# Substitutions in a minibinder against a SpoVT-AbrB domain protein

The target was a SpoVT-AbrB domain-containing protein from Bacillota.

Target sequence, possibly one domain of the full protein: MSAIKVKSVKPLKNQILEVEFVNKEVKLYDVKQLFEEFEDYKLLMNDDIFNLVHVDCGGSAIVFNEDLDITEHELYENGVSQTKIVNKTLYKNGQGRIGSKINIPLGWIQHLGVTEEDQEIQLTFLGDKIIIQK

Starting minibinder sequence: MIKVEVEGKILYAERSRSGLVIYLYTEEGEKYMSLMSKDKGSDPVTAEEVEKSIAIYKKRNPNTTIRLIEQ

Here is the predicted structure of the unmutated complex.
Amino acid sequence: MSAIKVKSVKPLKNQILEVEFVNKEVKLYDVKQLFEEFEDYKLLMNDDIFNLVHVDCGGSAIVFNEDLDITEHELYENGVSQTKIVNKTLYKNGQGRIGSKINIPLGWIQHLGVTEEDQEIQLTFLGDKIIIQK
Amino acid sequence: MIKVEVEGKILYAERSRSGLVIYLYTEEGEKYMSLMSKDKGSDPVTAEEVEKSIAIYKKRNPNTTIRLIEQ
Repeated sequence: MSAIKVKSVKPLKNQILEVEFVNKEVKLYDVKQLFEEFEDYKLLMNDDIFNLVHVDCGGSAIVFNEDLDITEHELYENGVSQTKIVNKTLYKNGQGRIGSKINIPLGWIQHLGVTEEDQEIQLTFLGDKIIIQK
Repeated sequence: MIKVEVEGKILYAERSRSGLVIYLYTEEGEKYMSLMSKDKGSDPVTAEEVEKSIAIYKKRNPNTTIRLIEQ
């Protein structure tokens, strides 16, 4: 339980924040989880307020306005990690060649904006990583 | 100053400048963690406020041992 400073924050759709920490971890934080117990945060349903978010206090908080902030501790502890271990499956296809696949969490693909109307996605191989982007 | 024990560690509670957060500091003055406050308040933080915030924290983090220390 030590402070890990916020490096950057990006407002996404549906009141979700993409939070990058100085240790390179990235977490998605849904501000709606605050609404049941912390009613002041319901103001964040207003996109004009939600989209004002920026890193402040040297990374100890993100700020929407003078009256609304969220600390790095809350973001780190209650954010959802964007690293997931998935099983890689090797298989023999109908031509006898080795095939490979991975299952990408549906919520991640939906968040990228993959829809029934727009199903294309880019893969970029960088030697030690694969970037998947819309 | 209001004391909180978290996993055996003694911490000291102080409200943030925004009033929506209660910081828990070590004896050395280092910010150790924070609690979200149910009500936007002003300094100084009260034992009642800390207890309410602890109760909410435990609901959200059930595996954490945290309690208000009697003054």

Nothing was measured in a lab, and all structures and effects on binding are a model's predictions.

1. Tyr32→Phe, in the binder's fourth strand, left predicted binding about the same. Both rings rested against the target's Met1, suggesting that the tyrosine hydroxyl added little. The starting design remained the parent sequence, the best design so far and the base for the next mutant.

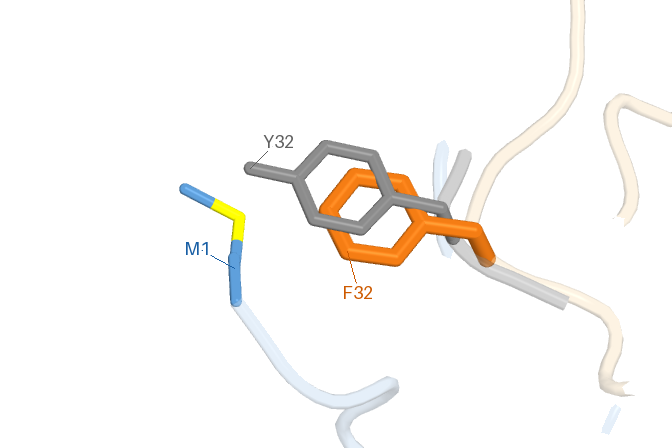
Tyr32→Phe beside the target's Met1, with the old side chain in gray, the new one in orange and the target's residues in blue. Dashes in these pictures mark polar contacts in a single prediction; the text counts only contacts that most of the models share.

2. Lys59→Ala, in the binder's first helix, was predicted to destabilize the complex. The lysine had formed a salt bridge with the target's Glu37, and the mutant could not be placed reliably on the target. Alanine has neither the reach nor the charge for that pairing, which may explain the loss. Lys59 stayed.

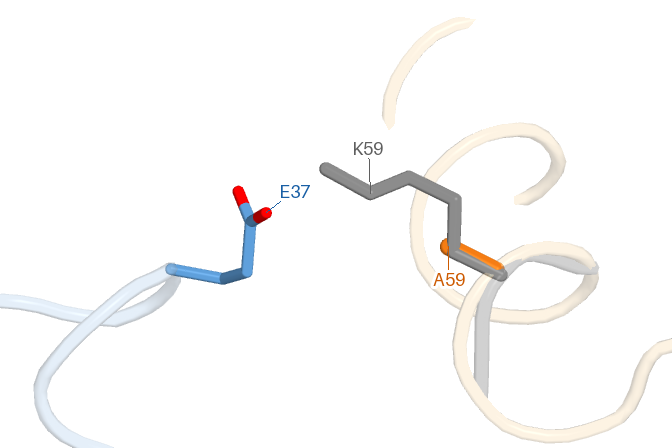
Lys59→Ala overlaid on the parent's pose, with the target's Glu37.

3. The loop substitution Thr64→Glu was predicted to diminish binding and was dropped. The binder's threonine had made no consistent contact with the target, and the mutant had no dependable binding geometry, so the contacts do not explain this result.

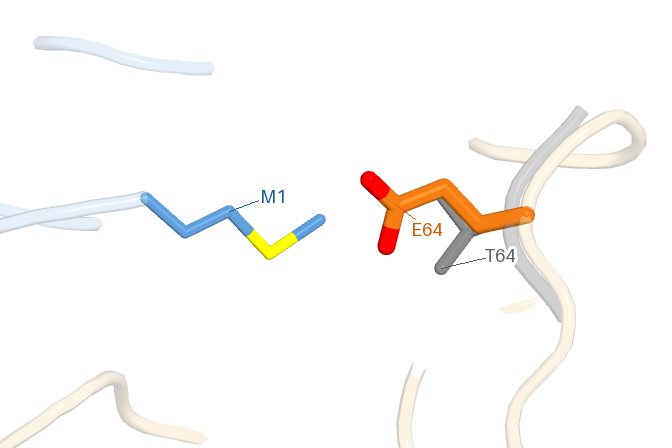
Thr64→Glu overlaid on the parent's pose, with the target's Met1.

4. Ser37→Thr, in another binder loop, made little difference to predicted stability. Either side chain only grazed the target's Phe38, so the extra methyl group apparently found little to do. A hydrogen bond from the binder's Arg60 to the target's Gln33 disappeared without evident cost. The parent sequence was retained.

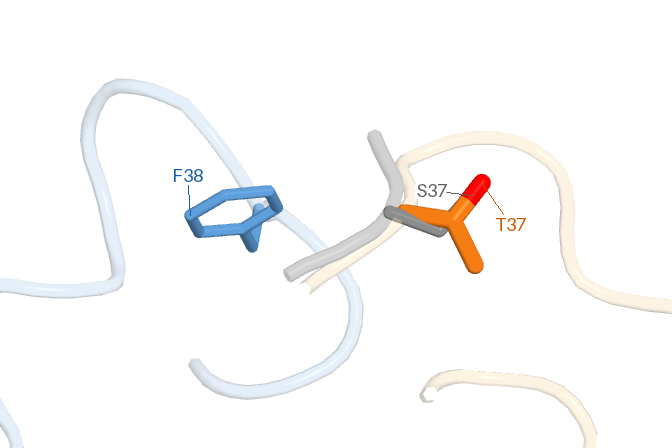
Ser37→Thr near the target's Phe38.

5. Val21→Trp, in the binder's third strand, was predicted to stabilize the complex. Valine had touched only the target's Thr71, whereas tryptophan lay against Ile70, Thr71 and Glu74 and made hydrogen bonds involving Tyr41 and both the side chain and backbone of Asp69. The large indole probably filled space that valine left open, while offering a polar NH to a partly polar surface. Elsewhere, the binder's Lys31 gained a salt bridge to the target's Glu72, its Met36 traded the target's Tyr41 and Glu74 for Glu37, and its Leu20 lost the target's Asp40. This mutant became the parent sequence.

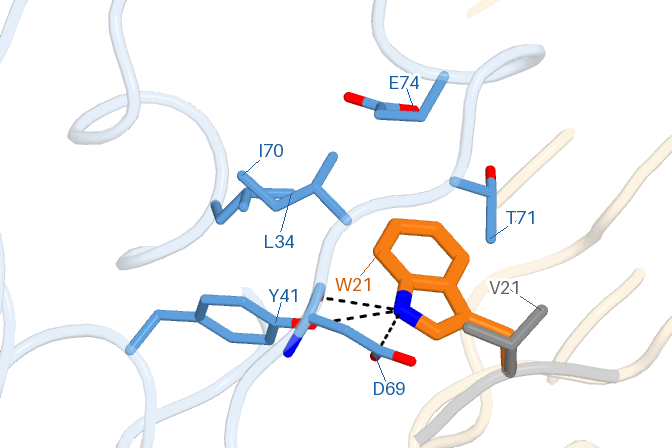
Val21→Trp among the target's Leu34, Tyr41, Asp69, Ile70, Thr71 and Glu74.

6. With Met36→Leu in the fourth strand, predicted binding diminished. The binder's methionine had nestled against the target's Leu34, Glu37 and Phe38, but leucine kept only Glu37, and the binder's Lys38 lost its salt bridge to that glutamate. A long, flexible chain seemed to reach this hydrophobic patch better than a branched one. Met36 was kept.

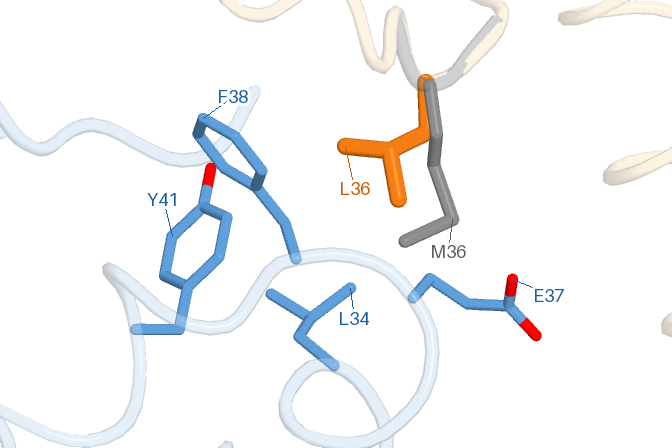
Met36→Leu with the target's Leu34, Glu37, Phe38 and Tyr41.

7. Arg60→Glu, a charge reversal in the binder's helix, was predicted to destabilize the complex severely. Arginine had donated a hydrogen bond to the target's Gln33 and formed a salt bridge with Glu74. No reliable bound arrangement emerged for the mutant, plausibly because attraction to Glu74 had turned into repulsion. It was discarded.

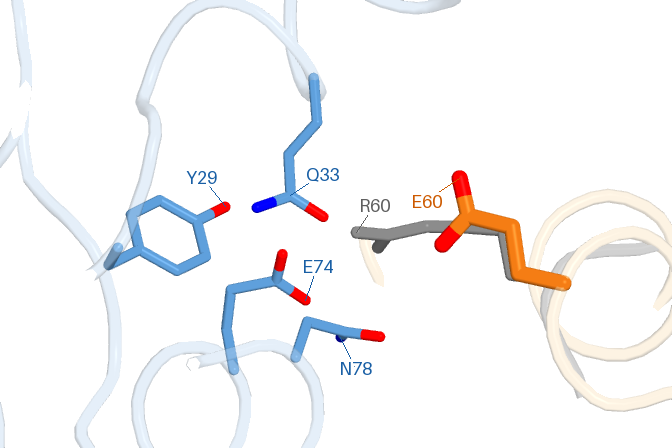
Arg60→Glu overlaid on the parent's pose, with the target's Tyr29, Gln33, Glu74 and Asn78.

8. Ser34→Gly, in the binder's fourth strand, was predicted to diminish binding sharply. Serine had sat against the target's Thr71 and hydrogen-bonded to it, while the mutant's position on the target was uncertain. Glycine removes the hydroxyl and also tends to loosen a strand, and either effect could have contributed. Serine stayed.

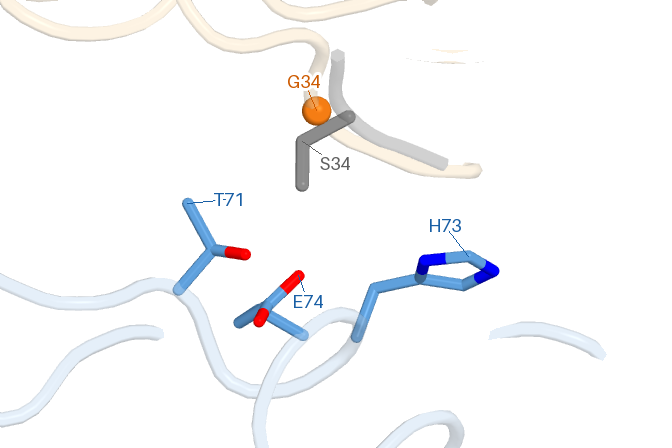
Ser34→Gly with the target's Thr71, His73 and Glu74.

9. Next door in the binder, Met33→Leu was predicted to destabilize the complex. Methionine had leaned on the target's His73, whereas leucine only brushed His73 and Glu77. A new hydrogen bond from the backbone of the binder's Tyr32 to His73 apparently did not make up for the looser fit, and the substitution was set aside.

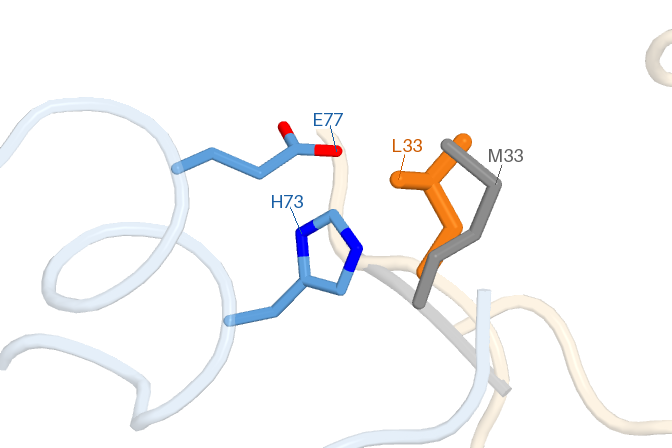
Met33→Leu beside the target's His73 and Glu77.

10. Tyr32→Arg was roughly neutral for predicted binding. Like the binder's tyrosine in the current parent sequence, arginine lay against the target's Met1 and hydrogen-bonded to its backbone. Together with the phenylalanine mutant, this suggested a position tolerant of different large side chains. Tyr32 remained.

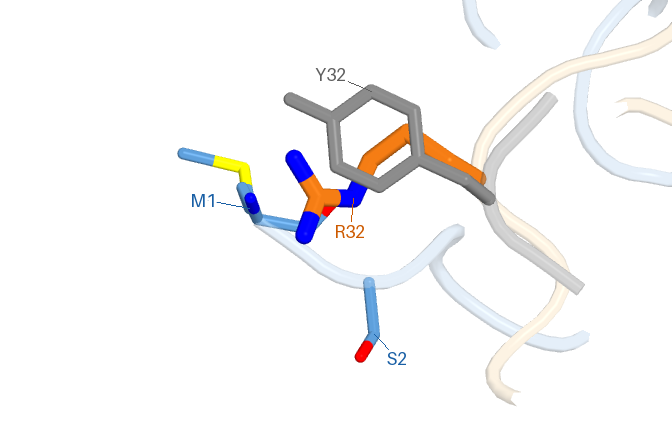
Tyr32→Arg beside the target's Met1 and Ser2.

11. Lys31→Ser, in the loop before the binder's fourth strand, was predicted to boost binding greatly. Lysine had formed a salt bridge with the target's Glu72 and a hydrogen bond to the backbone of Ser60, while serine hydrogen-bonded to His73 instead. That histidine also gained contact with the binder's Tyr23 and Ser34 and lost it with Met33. The smaller residue may have let His73 settle more favorably against the binder, outweighing the lost salt bridge. The mutant became the parent sequence, carrying Trp21 with it.

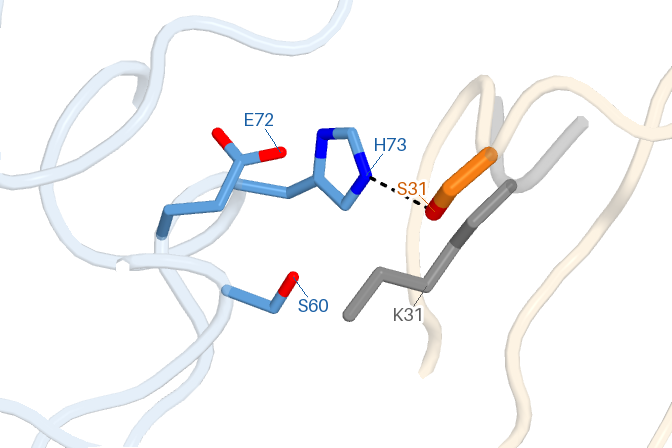
Lys31→Ser with the target's Ser60, Glu72 and His73.

12. Tyr23→Arg, in the binder's third strand, was predicted to stabilize the complex. Tyrosine had rested on the target's Thr71 and His73. Arginine kept the Thr71 contact and added a salt bridge to Glu72 and a hydrogen bond to the backbone of Ser60, the same partners the binder's Lys31 had once held. Position 23 may simply be a better place from which to offer them a positive charge. Arg23 joined the parent sequence.

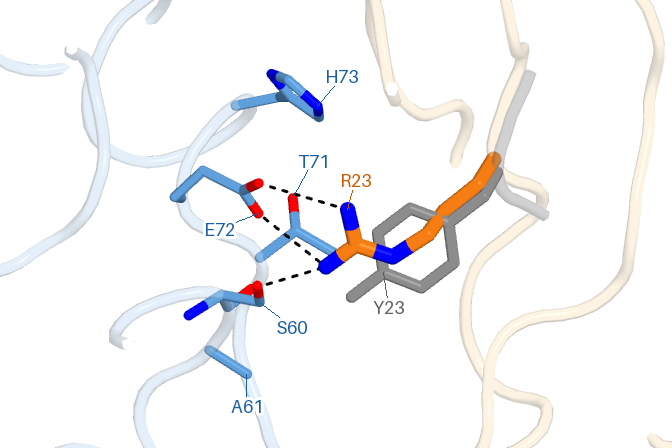
Tyr23→Arg with the target's Ser60, Ala61, Thr71, Glu72 and His73.

13. Predicted stability hardly moved with Lys38→Leu, in a binder loop. Lysine had lain along the target's Glu37 in a salt bridge, and leucine scarcely reached that residue. Contacts around the target's His73 also shifted, and the binder's Ser31 gained a backbone hydrogen bond with the target's Ala3. The salt bridge seemed dispensable, although these shifts may have compensated. The substitution was not carried forward.

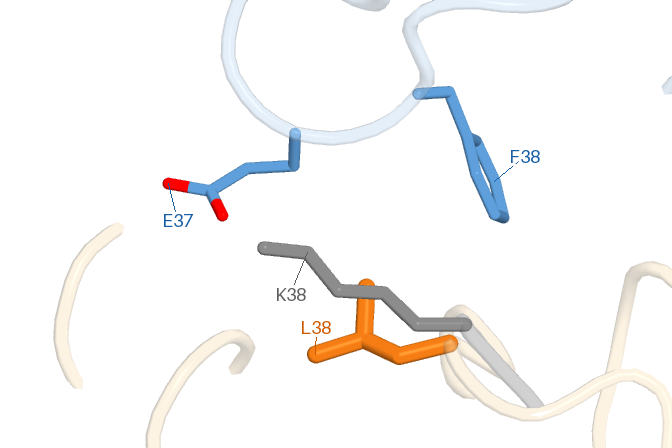
Lys38→Leu near the target's Glu37 and Phe38.

14. Lys59→Arg, in the binder's helix, was predicted to leave binding essentially unchanged. Lysine had paired with the target's Glu36 and Glu37, and arginine retained the salt bridge to Glu37. Set beside the alanine mutant, this suggested that what mattered was a long, positive side chain reaching Glu37. The parent sequence kept lysine.

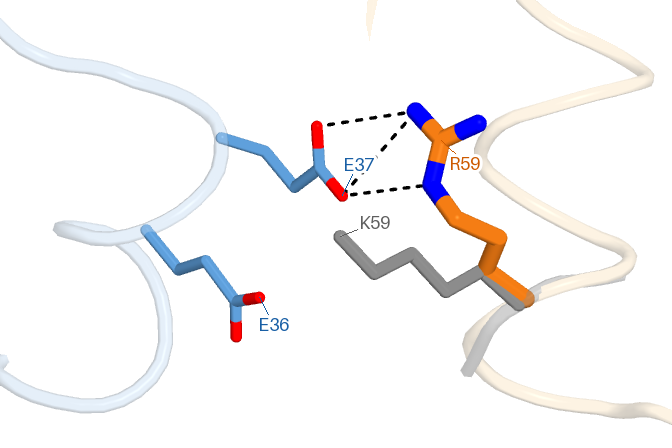
Lys59→Arg with the target's Glu36 and Glu37.

15. In the same helix, Ile56→Met had no clear effect on predicted stability. Both side chains touched the target's Glu37, so either seemed adequate. The binder's Trp21 lost contact with the target's Phe38, and contacts with the target's His73 and Ala3 rearranged, with little net effect. Ile56 stayed.

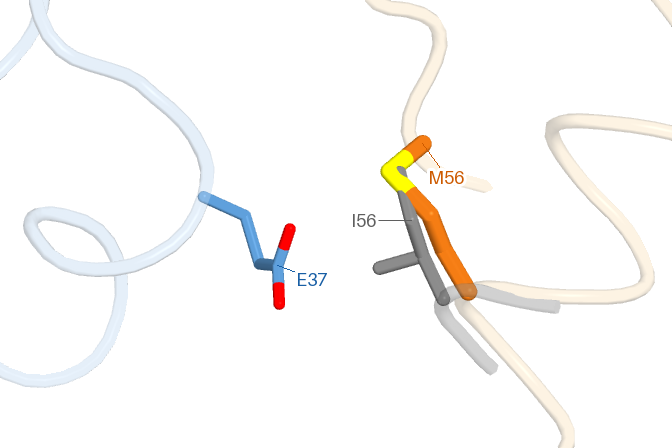
Ile56→Met beside the target's Glu37.

16. Ser34→Tyr was predicted to destabilize the complex by a wide margin. Tyrosine still touched the target's Thr71 but lost serine's hydrogen bond to it, along with the contact with His73. The binder's Arg23 also lost its hold on the target's Ser60, Thr71 and Glu72, probably because the ring crowded the site. With glycine also strongly disfavored, this position appeared to need a small polar side chain, and serine was retained.

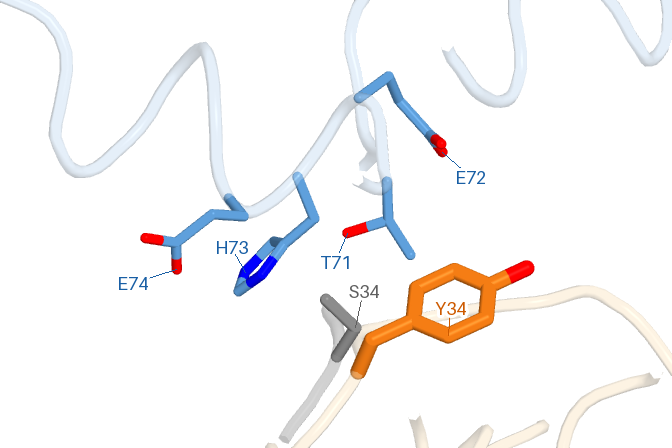
Ser34→Tyr with the target's Thr71, Glu72, His73 and Glu74.

17. Ser18→Ala, in a binder loop, was predicted to diminish binding. Serine had hydrogen-bonded to the target's Asp69, which alanine only skimmed. The missing hydroxyl was the likely cause, and a new contact between the binder's Leu20 and the target's Phe38 did not offset the loss. The mutant was dropped.

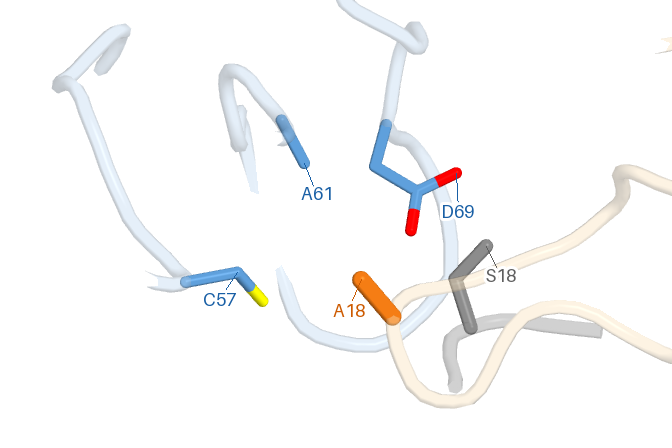
Ser18→Ala, with the parent binder overlaid on the mutant's pose, near the target's Cys57, Ala61 and Asp69.

18. Arg23→Ser was predicted to diminish binding steeply. Serine made no lasting contact, giving up arginine's interactions with the target's Ser60, Thr71 and Glu72, and the binder's Ser31 lost its hydrogen bonds to the target's His73. Serine was presumably too short to cross a gap that both tyrosine and arginine had spanned. Arg23 was kept.

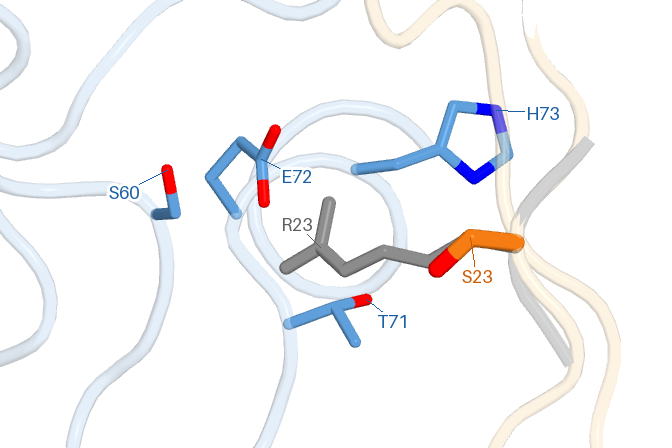
Arg23→Ser with the target's Ser60, Thr71, Glu72 and His73.

The best design overall was mutant 12, which combined Val21→Trp, Lys31→Ser and Tyr23→Arg. It was predicted to bind far better than the starting design, with a confidently modelled interface.

Final sequence: MIKVEVEGKILYAERSRSGLWIRLYTEEGESYMSLMSKDKGSDPVTAEEVEKSIAIYKKRNPNTTIRLIEQ

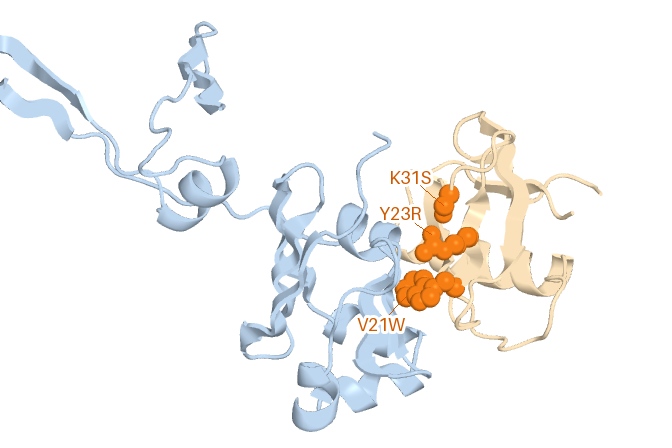
The whole final complex, with the target in pale blue, the binder in pale orange and the side chains that differ from the start as orange spheres.

Against this acidic site, the predictions favored a binder that matched both shape and charge. Along the target's stretch from Asp69 to Glu74, that meant a large tryptophan at binder position 21, a long, positive arginine at 23, and small hydrogen-bonding serines at 18, 31 and 34. A flexible methionine at 36 suited the target's Leu34 and Phe38. On the binder's helix, the predictions favored lysine or arginine at 59 facing the target's Glu37, and arginine at 60 facing its Glu74. Binder positions 32, 37, 38 and 56 tolerated the substitutions tried.

The largest predicted losses came from glutamate at binder position 60, glycine or tyrosine at 34, and serine at 23. Alanine at 18 or 59, leucine at 33 or 36, and glutamate at 64 were also disfavored. Even on so acidic a surface, placement seemed to matter more than positive charge alone: the salt bridge from position 38 could be spared, and position 31 was predicted to do far better with a serine than with a salt-bridging lysine.